Mutating a nanobody against an iridovirus CARD-like caspase

The target is the CARD-like caspase of Singapore grouper iridovirus: MYTSNCMLKRRRTFIERSSESTVVGIIKRMQEIGVINRGEACEIMECNPTRADKARRIIDSVRKKGNCACTVFVREIMTMDQELAVLMELE

The starting nanobody, numbered sequentially along its chain, is: QVQLQESGGGLVQAGGSLRLSCAASGGTSSVRIYGWFRQAPGKEREFVAASIVGVGIDYYADSVRGRFTISRDNAKNTVYLEMNSLKPEDTAVYYCAASSDLVYDPNDADDWAFWGQGTQVTVSS

A model of the two together, with the target as the first chain:
Amino acid sequence: MYTSNCMLKRRRTFIERSSESTVVGIIKRMQEIGVINRGEACEIMECNPTRADKARRIIDSVRKKGNCACTVFVREIMTMDQELAVLMELE
Amino acid sequence: QVQLQESGGGLVQAGGSLRLSCAASGGTSSVRIYGWFRQAPGKEREFVAASIVGVGIDYYADSVRGRFTISRDNAKNTVYLEMNSLKPEDTAVYYCAASSDLVYDPNDADDWAFWGQGTQVTVSS
């Protein structure tokens, strides 16, 4: 479905257009689903002071974890923030 | 560790249907993804379908999309492959697979940790 390369093409839009609530929500969902563990989630939340930094870290972490992780990430964006999903051209 | 047991294979005429079952046991709470592969005589094992635990995301090979459906019954720890509109080229040994990690590439059999012994499906013309 969605590959690491597909996420690379959509990376800038996610970082620039996501809201704080969506970024924080997606990090929590990725932890709940198990794409990232508690330590990774805490590091993203605590060590990245801005919304954009958090956004950068979560999309880059997901991309590195492979195509299944990227597909989960996209599915959660589409569920959580349909406006962002449209901007990112997700189907 | 996780143990997988397939059942439901058999002989069926082209255009027919079969439902395969995969009973999972041992450590199943750690499983993050279930899948089905198949292997025809003289060919490599190929991806058929996968389902990510807990998020309702399913993948299908192009050759089976629209004809096959993967599903799960969490209460029974059982994964199903419902196969409709079967064709002779669907003839193969079907394997259930699982992993405790989201696999990097679901199409790559080497990414999957646990395997069943397989069940034969034969589609006659």

Every structure and every effect on binding described here is a computed prediction, not a measurement.

What happens on mutating the nanobody's glycine 54 to alanine, serine 100 to arginine and tyrosine 104 to aspartate? The first two make no steady target contact. Tyr104, in CDR3, rests against target Lys65 and Gly66 and shares a backbone-to-backbone hydrogen bond with Asn67.

Result: A predicted loss against the starting design, which remains the template. No reliable binding arrangement emerges, so the cause is unclear.

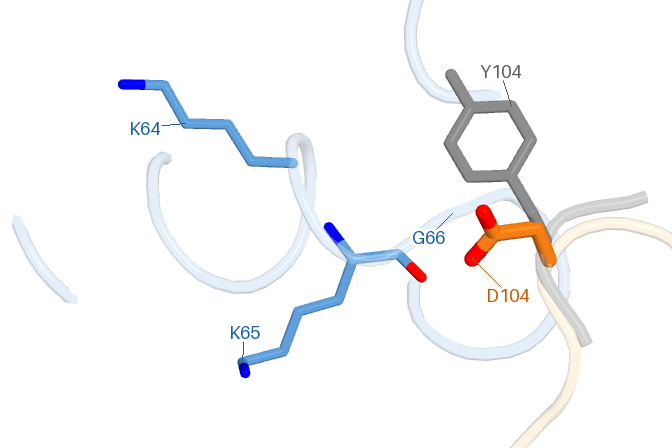
Tyrosine 104 to aspartate, with the old side chain gray, the new one orange and target Lys64, Lys65 and Gly66 blue. Only one of the repeated predictions is pictured each time, with dashes for its possible hydrogen bonds; only those that persist from model to model count as bonds in the text.

What about tyrosine 104 to asparagine, together with isoleucine 33 to valine? This removes the same ring and shortens a CDR1 residue that only grazes target Cys68.

Result: This design also brings a predicted loss and cannot be placed with confidence. Losing the tyrosine's packing may contribute, but neither mutation is tested alone.

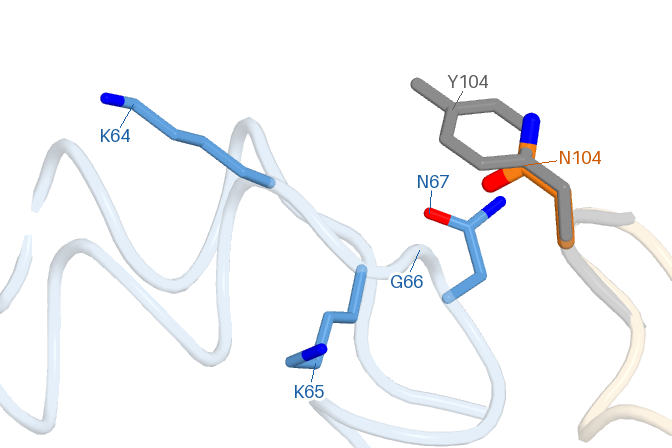
Tyrosine 104 to asparagine, beside target Lys65, Gly66 and Asn67.

How does the template respond to isoleucine 57 to tryptophan and proline 106 to isoleucine? Ile57, in CDR2, lies against target Thr71, Val72 and Arg75, and Pro106, in CDR3, against target Cys68.

Result: A large predicted gain makes this the new template. Trp57 covers the same helical patch, while Ile106 touches target Met1 and hydrogen bonds through its backbone to Asn67. Elsewhere, the binder's Arg32 and Gly54 gain hydrogen bonds to target Glu32 and Arg29 respectively, and Leu102 meets target Val35. The broad ring may cover the helix better, and replacing proline frees a backbone NH, but the two effects cannot be separated.

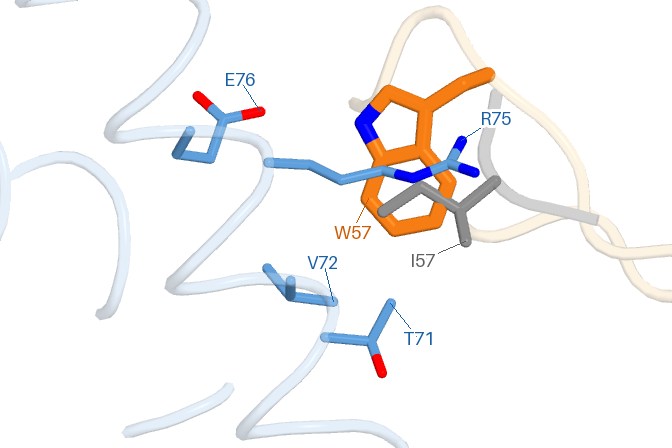
Isoleucine 57 to tryptophan, beside target Thr71, Val72, Arg75 and Glu76.

What does tyrosine 59 to phenylalanine do? This CDR2 tyrosine touches target Met1 and Thr71 and hydrogen bonds to the backbone of Cys68.

Result: It gives a predicted gain and is carried forward. Phe59 keeps the packing without the hydrogen bond, and the binder's Arg32 loses its bond to target Glu32. Perhaps the hydroxyl's bond does not repay the cost of removing it from water.

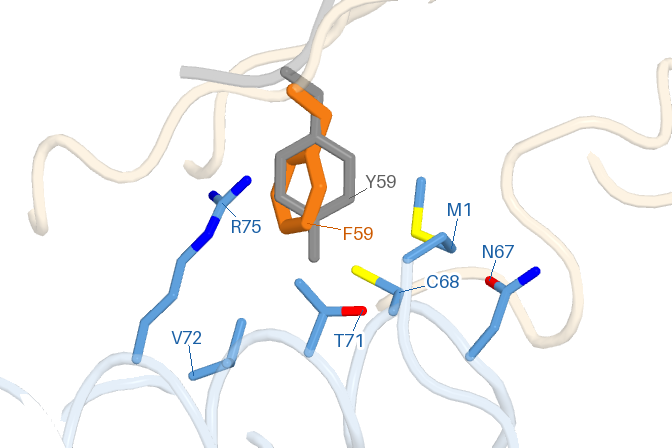
Tyrosine 59 to phenylalanine, near target Met1, Cys68 and Thr71.

What follows from tryptophan 57 to aspartate with tyrosine 104 to aspartate? Trp57 now contacts target Val72 and Arg75 and hydrogen bonds to Glu76, while Tyr104 still lies along target Lys65, Gly66 and Asn67.

Result: The predicted loss is large, with no dependable model of the complex. Small charged groups probably cannot replace the rings' packing, and Asp57 might be repelled by target Glu76.

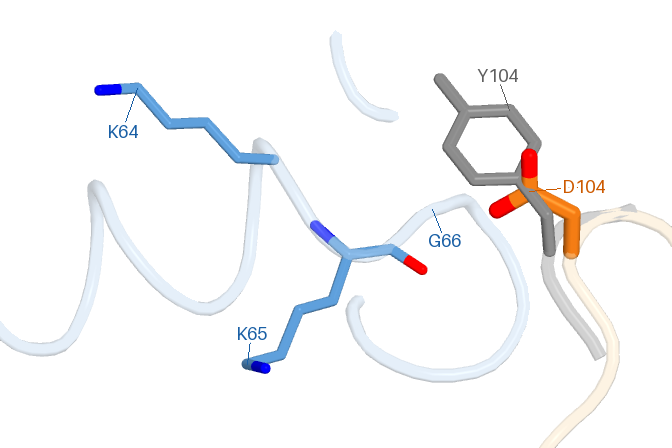
Tyrosine 104 to aspartate, near target Lys64, Lys65 and Gly66.

How do phenylalanine 59 to methionine, tyrosine 104 to leucine and aspartate 105 to glutamate fare together? Phe59 touches target Met1 and Thr71, Tyr104 follows the target from Lys65 to Asn67, and Asp105 touches and hydrogen bonds to target Asn67.

Result: They yield a large predicted gain, and all three enter the template. Met59 retains target Thr71. Leu104 sits against target Cys68 and pairs with it backbone to backbone, while Glu105 reaches target Gly66 and bonds to both the side chain and backbone of Asn67. The binder's Phe47 picks up target Met1, Val103 meets target Lys65, and Leu102 trades target Val35 for Ile33. CDR3 appears to seat better, though no one mutation can take the credit.

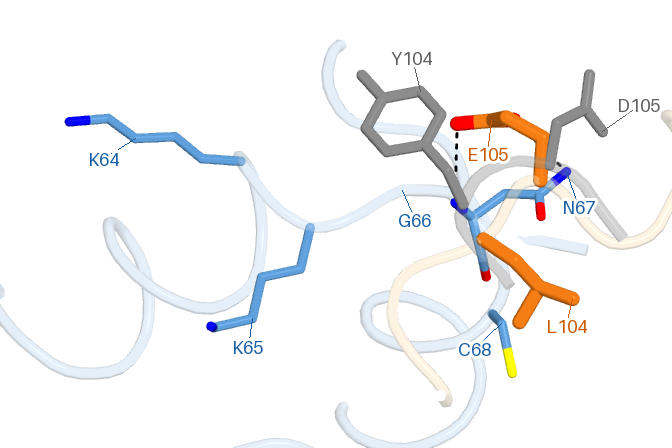
Tyrosine 104 to leucine and aspartate 105 to glutamate, along target Lys64 through Cys68.

What comes of arginine 32 to methionine, glycine 54 to asparagine and isoleucine 106 to arginine? Arg32, in CDR1, hydrogen bonds to the backbone of target Ile33, and Gly54 brushes target Arg29. Ile106 contacts target Met1, Asn67 and Cys68.

Result: A large predicted loss leaves the template unchanged. The nanobody finds no convincing position, possibly because a hydrogen bond donor is gone and a charge enters a packed site.

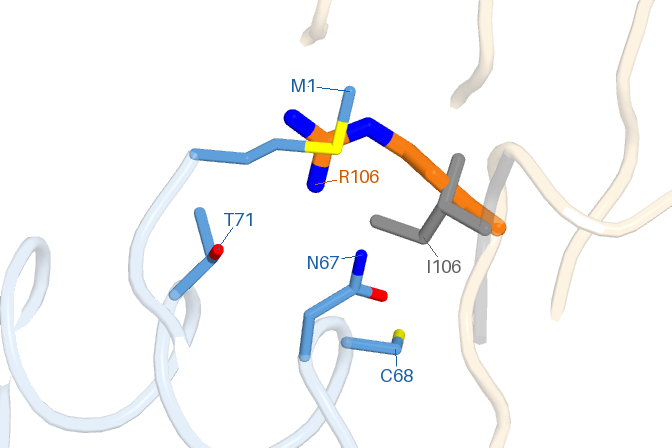
Isoleucine 106 to arginine, overlaid on the template's pose near target Met1, Asn67, Cys68 and Thr71.

What if the mutations are isoleucine 33 to tyrosine and leucine 104 to isoleucine? Both binder residues meet target Cys68, the first faintly and the second through packing and a backbone hydrogen bond.

Result: The design suffers a large predicted loss, and its placement is uncertain. Isoleucine branches closer to the backbone and could disturb the pairing, or the tyrosine could crowd nearby loops.

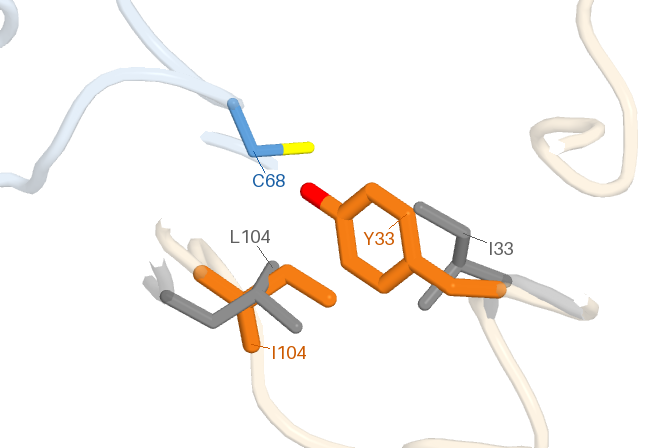
Leucine 104 to isoleucine and isoleucine 33 to tyrosine, overlaid on the template's pose beside target Cys68.

What is the effect of leucine 102 to tyrosine alone? This CDR3 leucine nestles against target Ile33, Gly34 and Cys68.

Result: A large predicted loss. Tyr102 keeps target Ile33 and Gly34 but exchanges Cys68 for Val35, and the binder's Arg32 and Trp57 lose their hydrogen bonds to the target. The longer, rigid side chain seems to unsettle neighboring contacts.

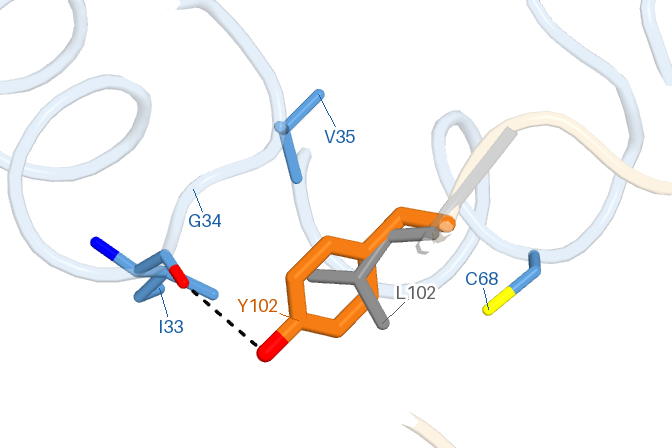
Leucine 102 to tyrosine, among target Ile33, Gly34, Val35 and Cys68.

How about isoleucine 52 to arginine with aspartate 58 to threonine, both in CDR2? Ile52 lightly contacts target Ile33, Cys68 and Val72, and Asp58 just reaches target Arg75.

Result: The pair causes a large predicted loss, with no trustworthy bound structure. Arginine may be too long and polar for that nonpolar patch, and removing the aspartate may weaken an attraction to target Arg75.

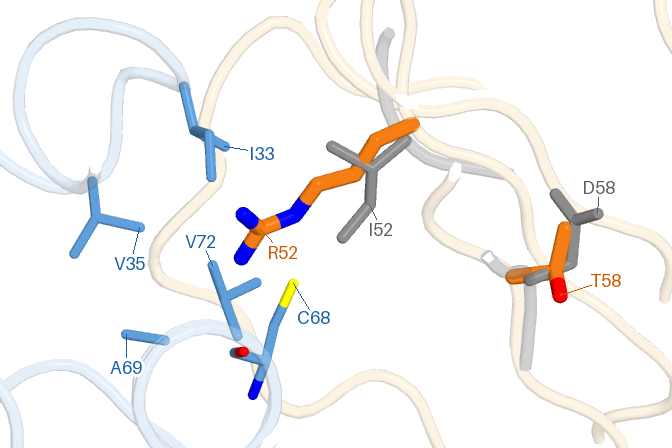
Isoleucine 52 to arginine and aspartate 58 to threonine, overlaid on the template's pose near target Ile33, Cys68 and Val72.

What happens with glutamate 105 to aspartate, which restores the starting residue? Glu105 touches target Gly66 and Asn67, hydrogen bonding to the latter's side chain and backbone.

Result: Predicted binding is about level, and the template keeps glutamate. Asp105 still touches target Asn67 and bonds to its backbone, suggesting that glutamate's extra reach adds little.

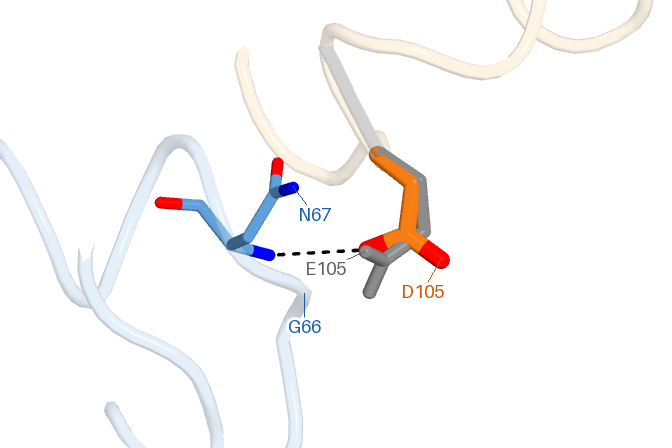
Glutamate 105 to aspartate, beside target Gly66 and Asn67.

Where do arginine 32 to methionine, glutamate 105 to serine and isoleucine 106 to threonine lead? Arg32 bonds to the backbone of target Ile33, while the other two together cover target Met1, Gly66, Asn67 and Cys68.

Result: They lead to a large predicted loss. Met32 touches target Gly34 without a hydrogen bond, Ser105 hardly reaches the target, and Thr106 adds a bond to target Asn67 but leaves Met1. The binder's Trp57 and Asn107 also lose hydrogen bonds. Thinner packing and missing bonds probably add up.

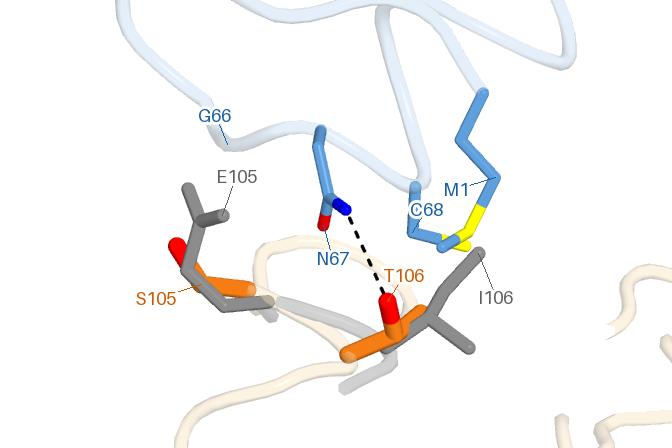
Isoleucine 106 to threonine and glutamate 105 to serine, near target Met1, Gly66, Asn67 and Cys68.

How does tryptophan 57 to phenylalanine compare with the template? Trp57 spans target Thr71, Val72 and Arg75 and hydrogen bonds to Glu76.

Result: The prediction is essentially unchanged, and tryptophan stays. Phe57 holds only target Val72 and Arg75, which suggests that a ring against these residues matters more than the bond to Glu76.

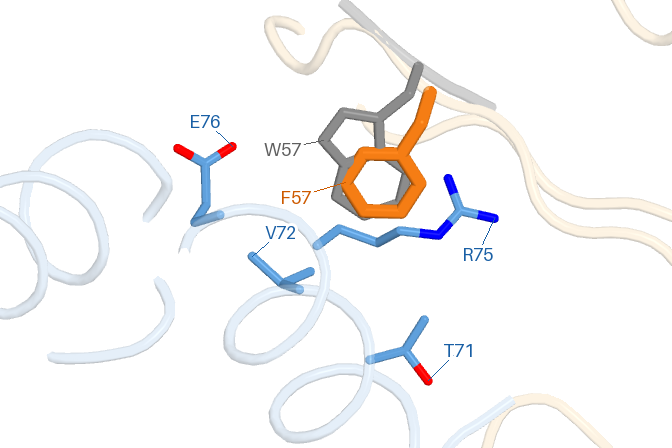
Tryptophan 57 to phenylalanine, beside target Thr71, Val72, Arg75 and Glu76.

What does isoleucine 106 to serine do by itself? Ile106 lies against target Met1, Asn67 and Cys68, with its backbone bonded to Asn67.

Result: It produces a predicted loss. Ser106 keeps the backbone bond and adds another to target Asn67, but the packing disappears, and the binder's Trp57, Glu105 and Asn107 give up hydrogen bonds. The new polar contact apparently cannot replace nonpolar bulk.

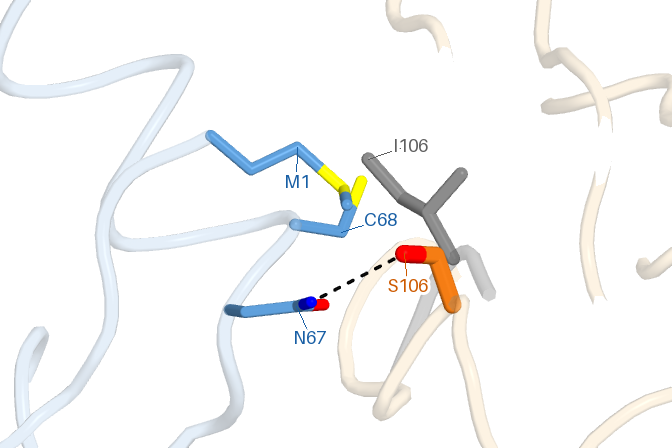
Isoleucine 106 to serine, beside target Met1, Asn67 and Cys68.

What about combining valine 55 to tyrosine, leucine 102 to glutamine and isoleucine 106 to methionine? Val55, in CDR2, touches target Ile33. Leu102 bridges target Ile33, Gly34 and Cys68, and Ile106 meets target Met1, Asn67 and Cys68.

Result: There is a large predicted loss, and the nanobody shifts on the target. Tyr55 extends to target Arg75 and Glu76, Gln102 swaps its packing for a bond to the backbone of target Ile33, and Met106 keeps the packing but not the backbone bond. Any of these could contribute.

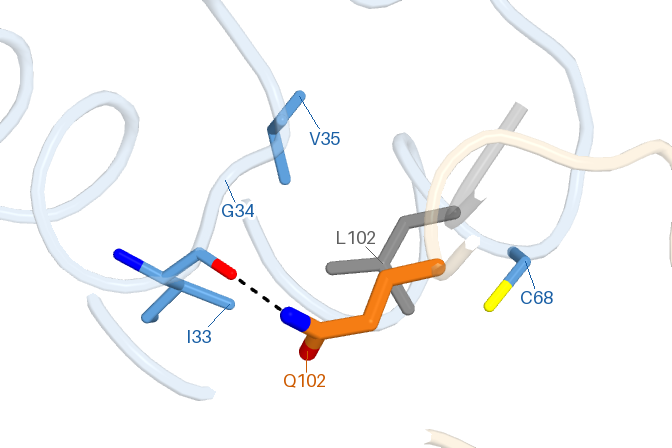
Leucine 102 to glutamine, among target Ile33, Gly34, Val35 and Cys68.

How does leucine 102 to tryptophan fare, at the spot where the leucine meets target Ile33, Gly34 and Cys68?

Result: The predicted loss is large. Trp102 keeps those partners, adds target Val35, Ala69 and Val72, and hydrogen bonds to the backbone of Gly34. These contacts do not explain the loss, although the similar outcome with tyrosine suggests that large rings fit poorly here.

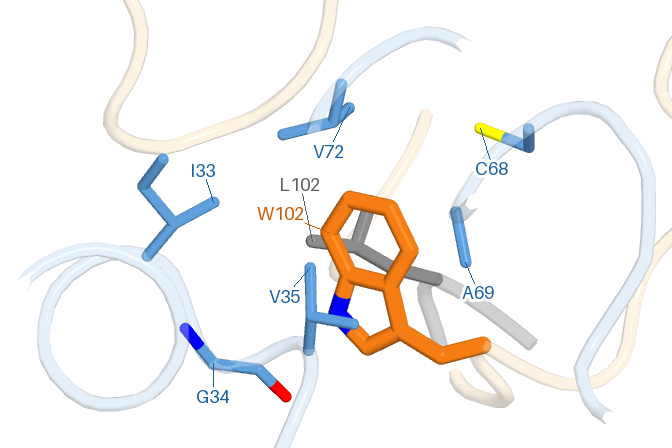
Leucine 102 to tryptophan, among target Ile33, Gly34, Val35, Cys68, Ala69 and Val72.

What follows from glycine 54 to asparagine with leucine 104 to asparagine? Gly54 skims target Arg29, while Leu104 rests on target Cys68 and bonds to its backbone.

Result: A large predicted loss follows, despite backbone hydrogen bonds from Asn54 to target Arg29 and from Asn104 to target Asn67 and Cys68. Position 104 stops packing against Cys68, and the binder's Phe47 and Leu102 lose packing too, which may outweigh the added bonds.

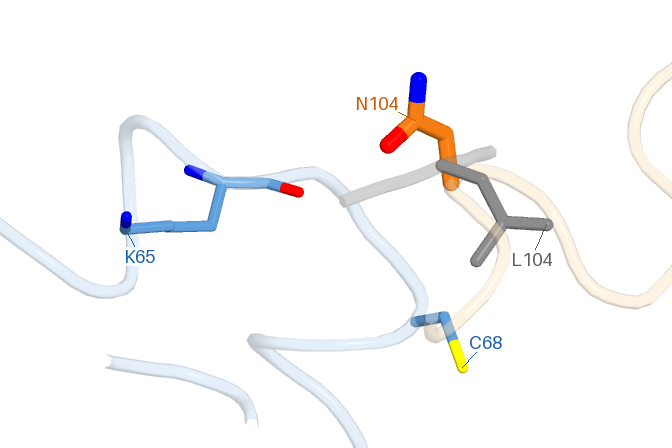
Leucine 104 to asparagine, near target Lys65 and Cys68.

What is the effect of isoleucine 33 to threonine, at a binder position that only brushes target Cys68?

Result: This mutation brings a large predicted loss. Thr33 makes no lasting target contact. The binder's Ile52 now meets target Cys68, but Leu102 leaves it, and Trp57 loses its bond to target Glu76. The isoleucine may act indirectly, by supporting the binding loops.

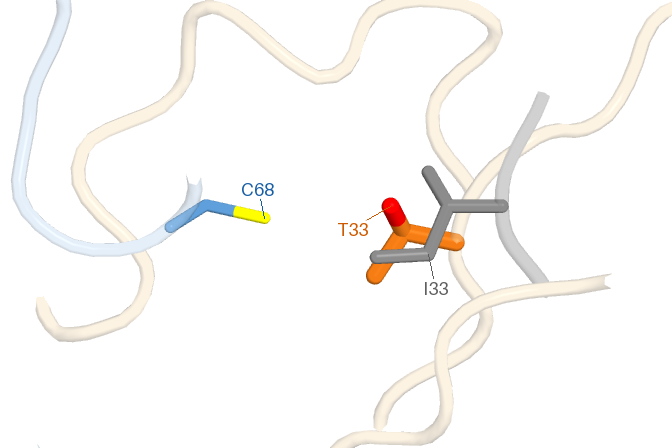
Isoleucine 33 to threonine in the binder, near target Cys68.

The best design overall, a large predicted gain over the start with a confidently modelled interface, carries Trp57, Met59, Leu104, Glu105 and Ile106: QVQLQESGGGLVQAGGSLRLSCAASGGTSSVRIYGWFRQAPGKEREFVAASIVGVGWDMYADSVRGRFTISRDNAKNTVYLEMNSLKPEDTAVYYCAASSDLVLEINDADDWAFWGQGTQVTVSS

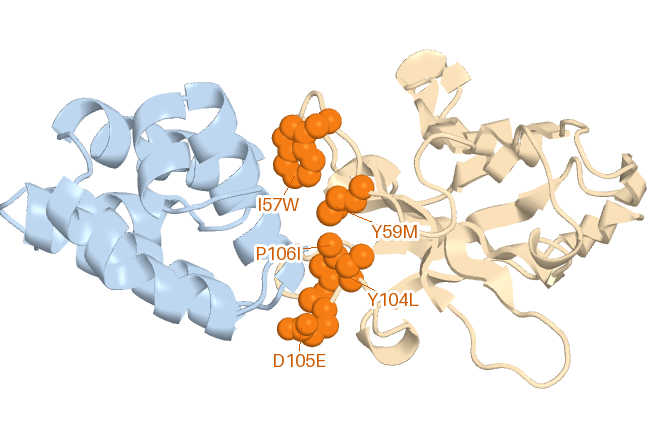
The final complex, with the target pale blue, the binder pale orange and side chains that differ from the start as orange spheres.

What does this target want from a binder? The predictions favor nonpolar packing around target Cys68, with hydrogen bonds to its backbone and to Asn67. In the binder's CDR3, that means a medium-sized leucine at 102, a leucine at 104 whose backbone pairs with the target's, either acidic residue at 105, and isoleucine at 106 reaching target Met1, with Asn107 also bonding to target Asn67. In CDR2, they favor an aromatic ring at 57 against target Val72 and Arg75, and a nonpolar side chain at 59 against target Thr71. They also favor keeping the binder's Ile33 despite its faint contact and, less certainly, Arg32 and Ile52.

The predictions argue against large rings at binder position 102 and small polar residues at 106. Polar residues at 104 and charges at 52, 57 or 106 also accompany predicted losses, though only in combination with other mutations. Extra contacts or hydrogen bonds alone are a poor guide to a predicted gain on this surface.